Target: DUF4440 domain-containing protein from Bacillaceae.

Target sequence: MDEQLQVKETILQLERSLLEDDTRLSTDAVGNLLTEDFLEHGSSGQSFSKVDIVTNGLDSVDLNIRDFDVRILSEDTVLATFRTCDAASGREQLRSSIWRYQPGGWRMLFHQGTPAE

Starting nanobody sequence: QVQLQESGGGLVQPGGSLRLSCAASGFTFSDSYMYWVRQAPEKGLEWVSTISPSSRKIYYKESVKGRFTVSRDNAKNTLYLQMNSLKPEDAAQYYCATDKDAPLWSLFLYRGQGTQVTVSS

Backbone model:
């Protein structure tokens, strides 16, 4: 079994789950997918922590993932890179996430979005 | 702090033209995606056009493609929409919009007060 492909499919499913309302509108579900020290750098220069997310909640999104790839950095750390495309407006962003394997499964350590040109 | 002011709306006959402008301040316009959206009476907000920071990516709703042209002047912090061959179904309040990050892939949409486009049938 190709470990790269197995990890790629696992992480892709987790990234897709974070786009779905069943996850996004549940603070427990979102919180279980983030490390305690999670950090997000937004494309406009703002930072968000896990506390920001679980305290304020999330809105729905309608994004499609394209060009998804992973790089296994270590036995418990993966870099994911991909594009998102807003279904309504066509707006594209380049995205990177770092996932850590912890007791209970993979959790996102870091996310950054960058406007695509 | 984001401020968007639309202008250039008015009354026009079918087949006519209007040019909308949007003056922007309170953010780095040249780094921002910009949008035109519109709202007809008793309808939801409808996306019309998207333009990337450098104008390299431009998208239109299918029903306006070929008739509307979005452009921007990053030196003047101004967004434009040239509307040609206007139809009664284009009548709406038109809004200039931009977005700002929200957590976990969200974007918060900011829009101005809008400018009214009326097309007499």
């Amino acid at each position: 079994m190709d470990e790269q492909l197995q990890v790629k499919e696992t992480i892709l499913q987790l990234e897709r789950s974070l786009l779905e309302d069943d996850t996004r509108l549940s603070t427990d579900a979102v919180g279980n997918l983030l490390t305690e020290d999670f950090l997000e750098h937004g494309s406009s220069g703002q930072s968000f922590s896990k506390v920001d997310i679980v305290t304020n909640g999330l809105d729905s999104v309608d994004l499609n993932i394209r060009d998804f790839d992973v790089r296994i950095l270590s036995e418990d750390t993966v870099l994911a890179t991909f594009r998102t495309c807003d279904a309504a407006s066509g707006r594209e962003q380049l995205r990177s996430s770092i996932w850590r394997y912890q007791p209970g499964g993979w959790r996102m350590l870091f996310h950054q979005g960058t406007p695509a040109e | 702090q984001v401020q968007l002011q639309e202008s250039g709306g008015g009354l026009v006959q079918p087949g006519g033209s209007l040019r909308l402008s949007c003056a922007a301040s309170g953010f780095t316009f040249s780094d921002s995606y910009m949008y035109w959206v519109r709202q007809a009476p008793e309808k939801g907000l409808e996306w019309v056009s998207t333009i990337s920071p450098s104008s390299r990516k431009i998208y239109y709703k299918e029903s306006v493609k070929g008739r509307f042209t979005v452009s921007r002047d990053n030196a003047k912090n101004t967004l434009y929409l040239q509307m040609n061959s206007l139809k009664p179904e284009d009548a709406a309040q038109y809004y200039c919009a931009t977005d700002k990050d929200a957590p976990l892939w969200s974007l918060f949409l900011y829009r101005g007060q809008g400018t009214q486009v009326t097309v007499s049938s």

All structures and binding effects reported here came from computational prediction, not measurement.

## Trial 1: A102V

Binder A102, in CDR3, only grazed target E40 and F48. The A102V variant's predicted binding was weaker than that of the incumbent, the starting design. It could not be placed on the target with confidence, so its contacts were unknown. A β-branched side chain may have crowded the site or strained the loop. A102 was kept.

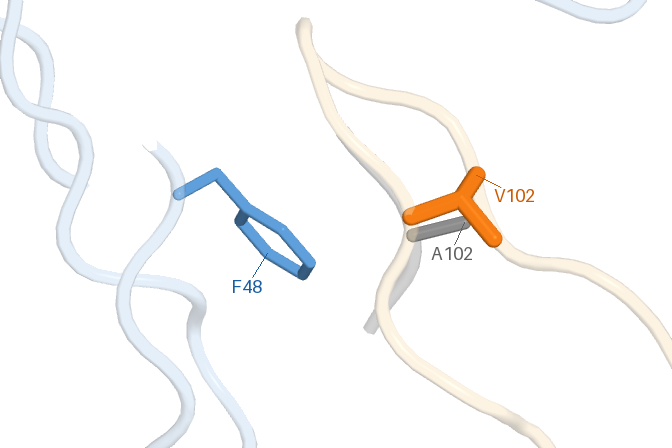
A102V beside target F48, with the old side chain in gray, the new one in orange and the target residue in blue. These views use one predicted model apiece and draw its polar contacts as dashes; the text goes by what most predictions agree on, which may be fewer bonds.

## Trial 2: L104H

Binder L104, in CDR3, lay against target I53 and L58, and its backbone hydrogen-bonded to target R24 and E40. Against the incumbent, L104H lost on predicted affinity. No reliable pose emerged. A polar imidazole was probably a poor substitute for leucine against these aliphatic side chains, and L104 stayed.

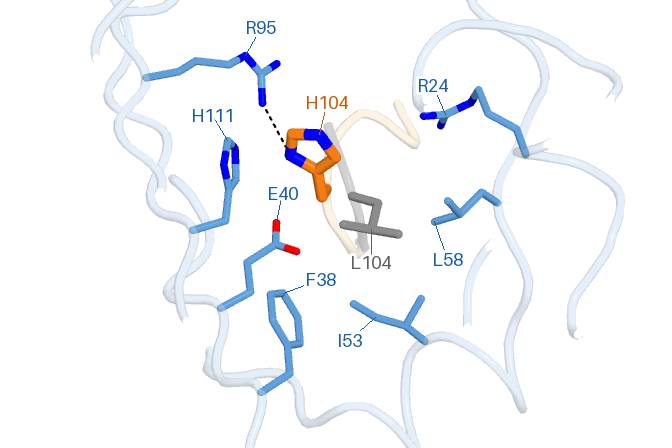
L104H among target R24, F38, E40, I53, L58, R95 and H111.

## Trial 3: L104W

Logged L104W, replacing the same leucine next to target I53 and L58. Predicted affinity for the target: worsened. The binding geometry was again uncertain. Since largely nonpolar tryptophan lost as histidine had, size and shape probably mattered too: a rigid ring may not have fitted while the loop backbone kept its hydrogen bonds. The mutation was dropped.

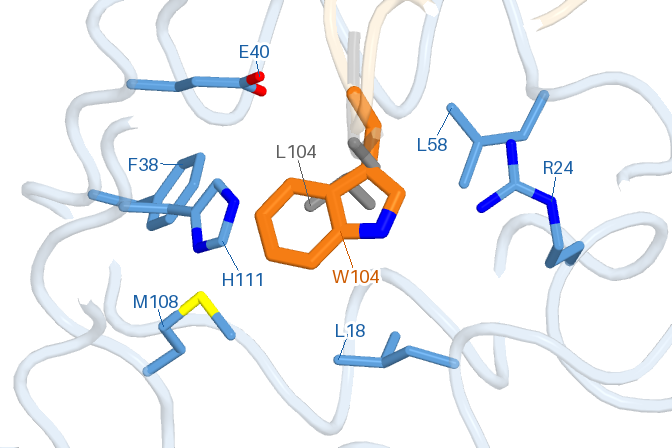
L104W among target L18, R24, F38, E40, L58, M108 and H111.

## Trial 4: A102I

This mutation enlarged the CDR3 alanine that brushed target E40 and F48. A102I on the binder: predicted binding down versus the incumbent. There was no trustworthy pose to inspect. Isoleucine and valine both branch close to the backbone, so the two losses suggested little room for such bulk. Alanine remained.

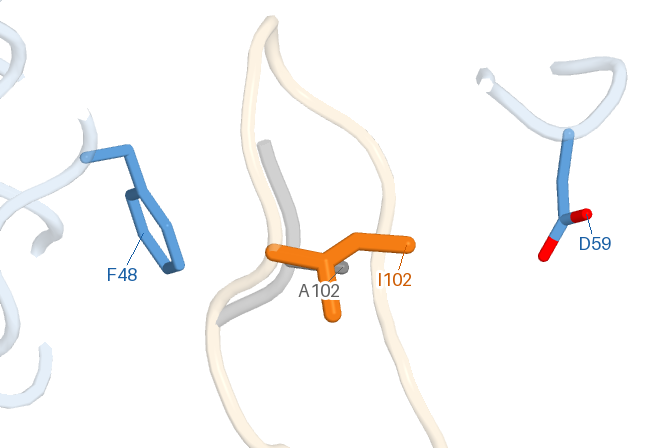
A102I with target F48 and D59.

## Trial 5: Y33F

Binder Y33, in CDR1, rested on target R91 and P115 and hydrogen-bonded to the backbone of target A116. In the prediction, Y33F made for an essentially unchanged binder, and the incumbent stood.

F33 kept the packing but lacked the hydroxyl for the hydrogen bond. Elsewhere, binder W105 gained contacts with target E15 and E40, while binder T50 lost its bond to target S89 and binder D99 its packing on target R91. The ring appeared to matter more than the hydroxyl.

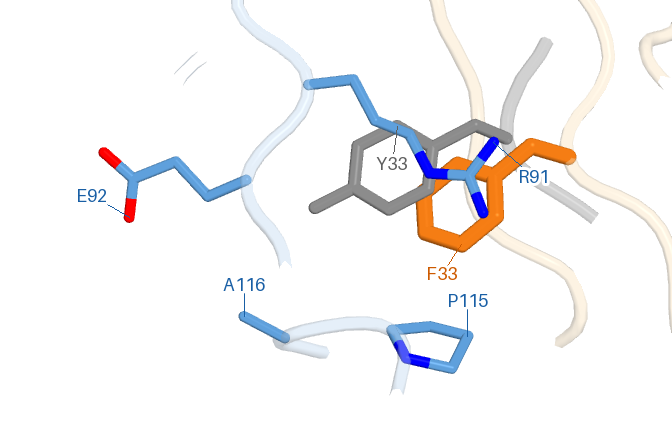
Y33F with target R91, E92, P115 and A116.

## Trial 6: Y59L

Binder Y59, in CDR2, sat against target G90. Applied to the incumbent, Y59L favored predicted binding and was carried forward.

L59 still covered target G90. Nearby, binder K57 gained a hydrogen bond to that glycine's backbone and shifted its packing from target E117 to E92, and the backbone of binder R56 bonded to target E117. Binder D101 lost its bond to the target S44 backbone. The smaller leucine may have let CDR2 settle more closely on the target.

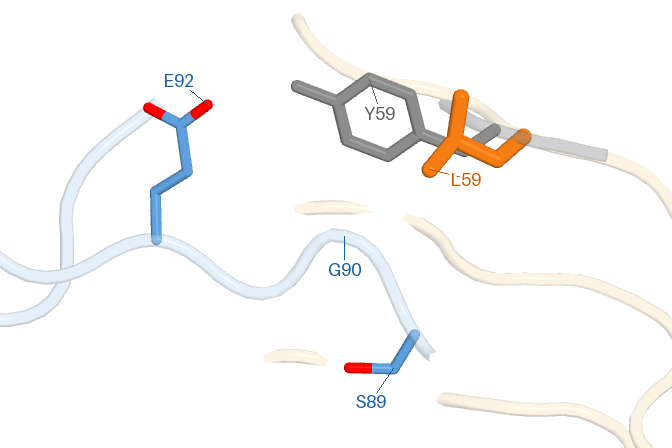
Y59L with target S89, G90 and E92.

## Trial 7: W105G

Binder W105, in CDR3, contacted target E15, L18, L19, L63, R95, M108 and H111, with a hydrogen bond to H111. The W105G variant's computed binding was stronger than the incumbent's, making Y59L/W105G the new incumbent.

G105 only skimmed target R24, V61, L63, R91 and R95. Binder D101 gained packing on target S44 and bonds to the S44 and G45 backbones, while giving up a salt bridge to target R91. Binder L104 lost contact with target L34. Removing the indole, or adding glycine's flexibility, may have let the loop seat better. A side chain with extensive contacts can still carry a cost in strain.

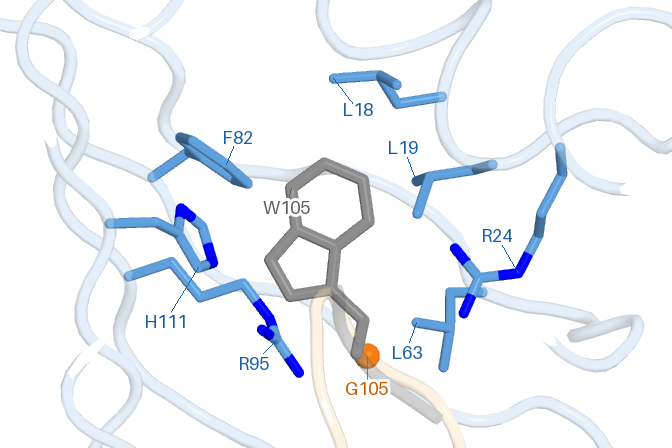
W105G among target L18, L19, R24, L63, F82, R95 and H111.

## Trial 8: S55D

Binder S55, in CDR2, made marginal contact with target E117. Against the incumbent, S55D lost heavily on predicted affinity and was discarded.

D55 had no persistent target contact. Binder D101 lost its bonds to the target G45 and Q46 backbones and its packing on Q46, although the binder P103 backbone gained a bond to target R24. A negative charge near target E117 may have been unfavorable, but the contacts did not clearly explain so large a loss.

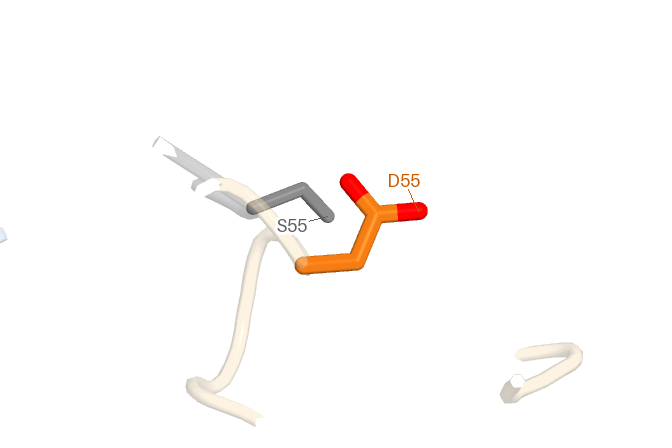
S55D on the binder, with no target residue close enough to be drawn.

## Trial 9: S54H

Binder S54, in CDR2, hydrogen-bonded to target E117 through both backbone and side chain. Logged S54H. Modelled affinity for the target: worsened.

H54 held no stable contact with the target. Binder D101 lost its contacts with target G45 and Q46, while binder framework residue W47 gained packing on target S89. A small hydroxyl and a backbone amide can cradle a carboxylate together, an arrangement the larger histidine probably disrupted. S54 was retained.

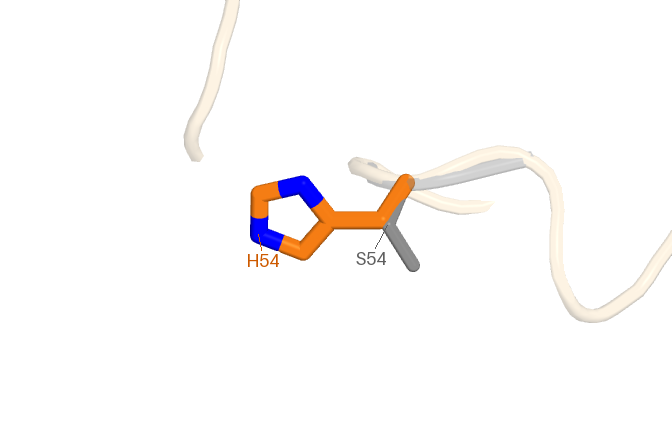
S54H, with the old binder laid onto the new pose and no target residue near enough to be drawn.

## Trial 10: Y33K

In the incumbent, binder Y33 leaned on target R91 and hydrogen-bonded to the backbones of target E92 and A116. Y33K on the binder: predicted binding sharply down. The variant had no dependable pose. Lysine removed the ring and presumably put a positive charge beside target R91, either of which could have hurt. Tyrosine stayed.

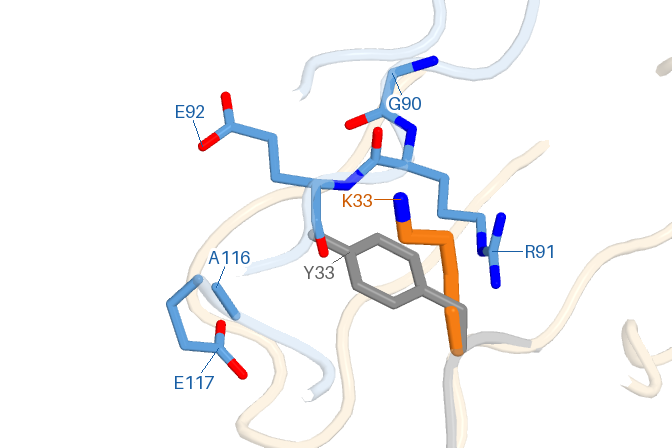
Y33K laid onto the earlier design's pose, with target G90, R91, E92, A116 and E117.

## Trial 11: P103L

Binder P103, in CDR3, nestled against target F48, I53 and L58. P103L made for a worse binder in the prediction and was not kept.

L103 formed backbone hydrogen bonds to target R24 and E40 but lost the proline's hydrophobic contacts. Binder A102 now met target F48, and binder D101 let go of target G45 and Q46. This suggested a shifted loop, with proline's constrained ring having both filled the hydrophobic patch and positioned its neighbors.

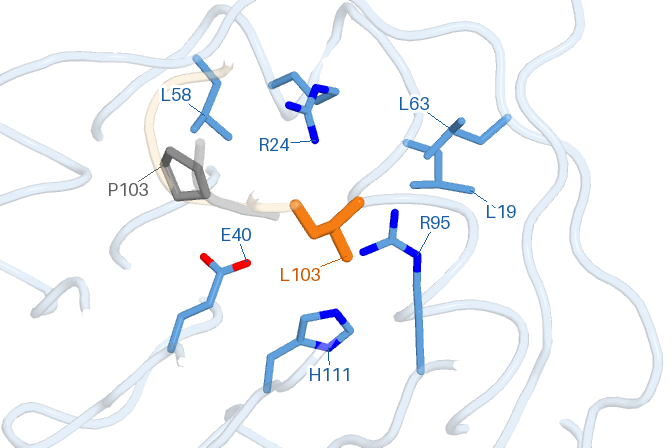
P103L among target L19, R24, E40, L58, L63, R95 and H111.

## Trial 12: Y33R

Arginine replaced the CDR1 tyrosine that lay on target R91 and bonded to the target E92 and A116 backbones. Applied to the incumbent, Y33R strongly disfavored predicted binding and was rejected. Its placement was too uncertain to assign contacts. With phenylalanine tolerated earlier and both cations costly, the position appeared to need a neutral aromatic face against target R91.

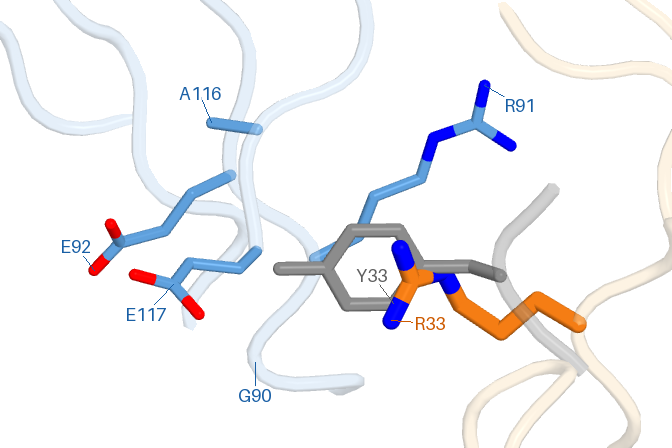
Y33R with target G90, R91, E92, A116 and E117.

## Trial 13: D101E

Binder D101, in CDR3, touched target G42, S43, S44, Q46 and F48 and hydrogen-bonded to the target backbone from S43 through Q46. The D101E variant's predicted binding was weaker than that of the incumbent, which stood.

E101 bonded to target S43 and S44 but no longer to G45 or Q46, and its charge lay close to target E40. The salt bridge from binder K57 to target E92 disappeared, as did packing of binder D99 and L107 on target R91, though binder Y35, W47 and P103 gained contacts. The extra methylene probably pushed the carboxylate beyond its best fit in the target's turn.

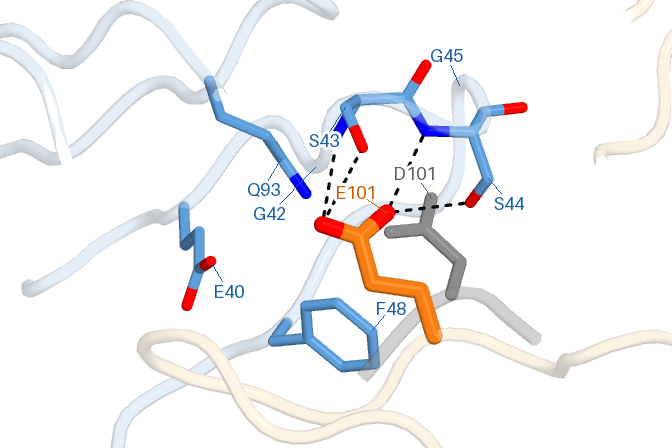
D101E among target E40, G42, S43, S44, G45, F48 and Q93.

## Trial 14: F108E

Binder F108, in CDR3, lay against target D59. Against the incumbent, F108E won on predicted affinity, and Y59L/W105G/F108E took over.

E108 sat near the like charge of target D59, normally a liability, while binder D101 gained a hydrogen bond to the target S44 side chain. The local contacts did not explain the gain. Losing the phenyl ring may have allowed a small adjustment of the loop.

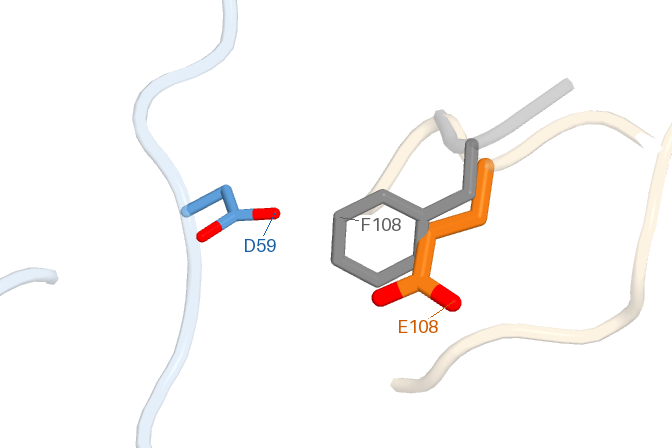
F108E beside target D59.

## Trial 15: L107D

Binder L107, in CDR3, rested against target R91. Logged L107D. Predicted affinity for the target: roughly maintained, with no change of incumbent.

D107 lost that packing and lay near the like charge of target D86. Binder S52 and P53 gained packing on target E117, while binder D101 lost packing on target S43 and its bond to the S44 side chain. These changes may have offset one another, or the leucine may have contributed little.

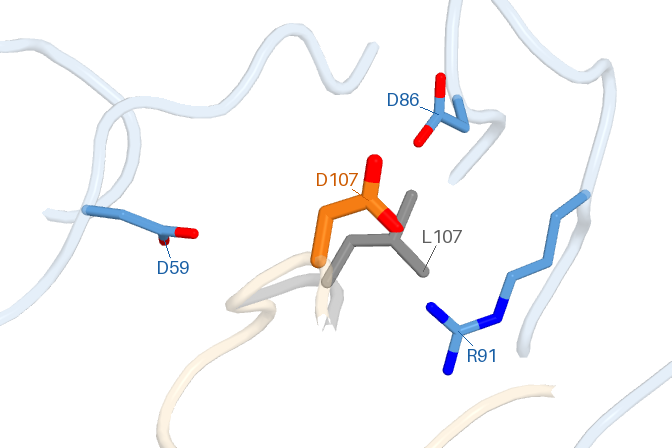
L107D with target D59, D86 and R91.

## Trial 16: L107Y

Tyrosine replaced the same leucine beside target R91. L107Y on the binder: predicted binding about flat versus the incumbent, so L107 stayed.

Y107 preserved the contact with target R91. Binder S52 and P53 gained packing on target E117 and binder R56 formed a salt bridge to it, while binder D101 lost its bond to the target S44 side chain. Similar outcomes for leucine, aspartate and tyrosine suggested a permissive position.

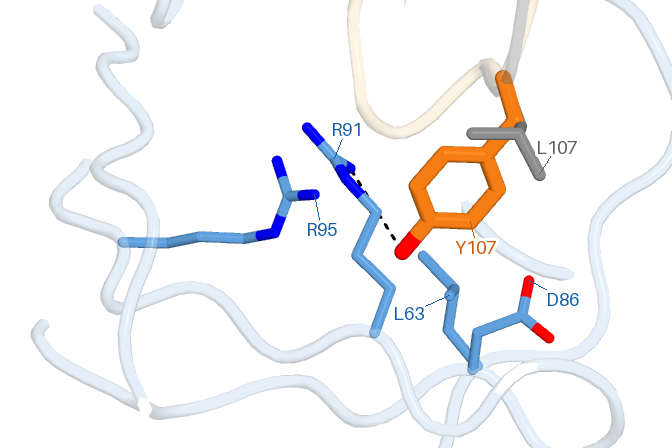
L107Y with target L63, D86, R91 and R95.

## Overall best design

Y59L/W105G/F108E ranked highest, with predicted binding far better than that of the starting design. Confidence in its modelled interface was moderate.

Final sequence: QVQLQESGGGLVQPGGSLRLSCAASGFTFSDSYMYWVRQAPEKGLEWVSTISPSSRKILYKESVKGRFTVSRDNAKNTLYLQMNSLKPEDAAQYYCATDKDAPLGSLELYRGQGTQVTVSS

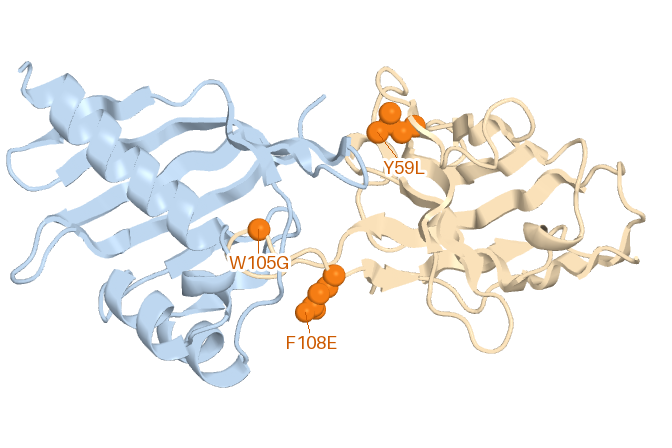
The whole final complex, with the target in pale blue, the binder in pale orange and the side chains that differ from the start as orange spheres.

## What the target wants from a binder

The predictions favored a closely fitted CDR3 at binder positions 101 to 104: a short carboxylate at 101 for the target S43 to Q46 backbone, a small alanine at 102, and proline and leucine at 103 and 104 for the hydrophobic patch around target F48, I53 and L58. Outside CDR3, they favored a neutral aromatic at binder 33 against target R91 and a small hydrogen-bond donor at binder 54 for target E117. Salt bridges from binder D99 to target R91 and binder K57 to target E92 were also modelled, but went untested.

At binder 59, 105 and 108, the predictions preferred leucine, glycine and glutamate, respectively, to the larger aromatics, although the reasons remained uncertain. Binder 107 accepted varied chemistry. The changes to avoid on the binder, by these predictions, were above all a positive charge at 33 or aspartate at 55, followed by histidine at 54, a longer acid at 101, β-branching at 102, leucine for proline at 103 and aromatic rings at 104.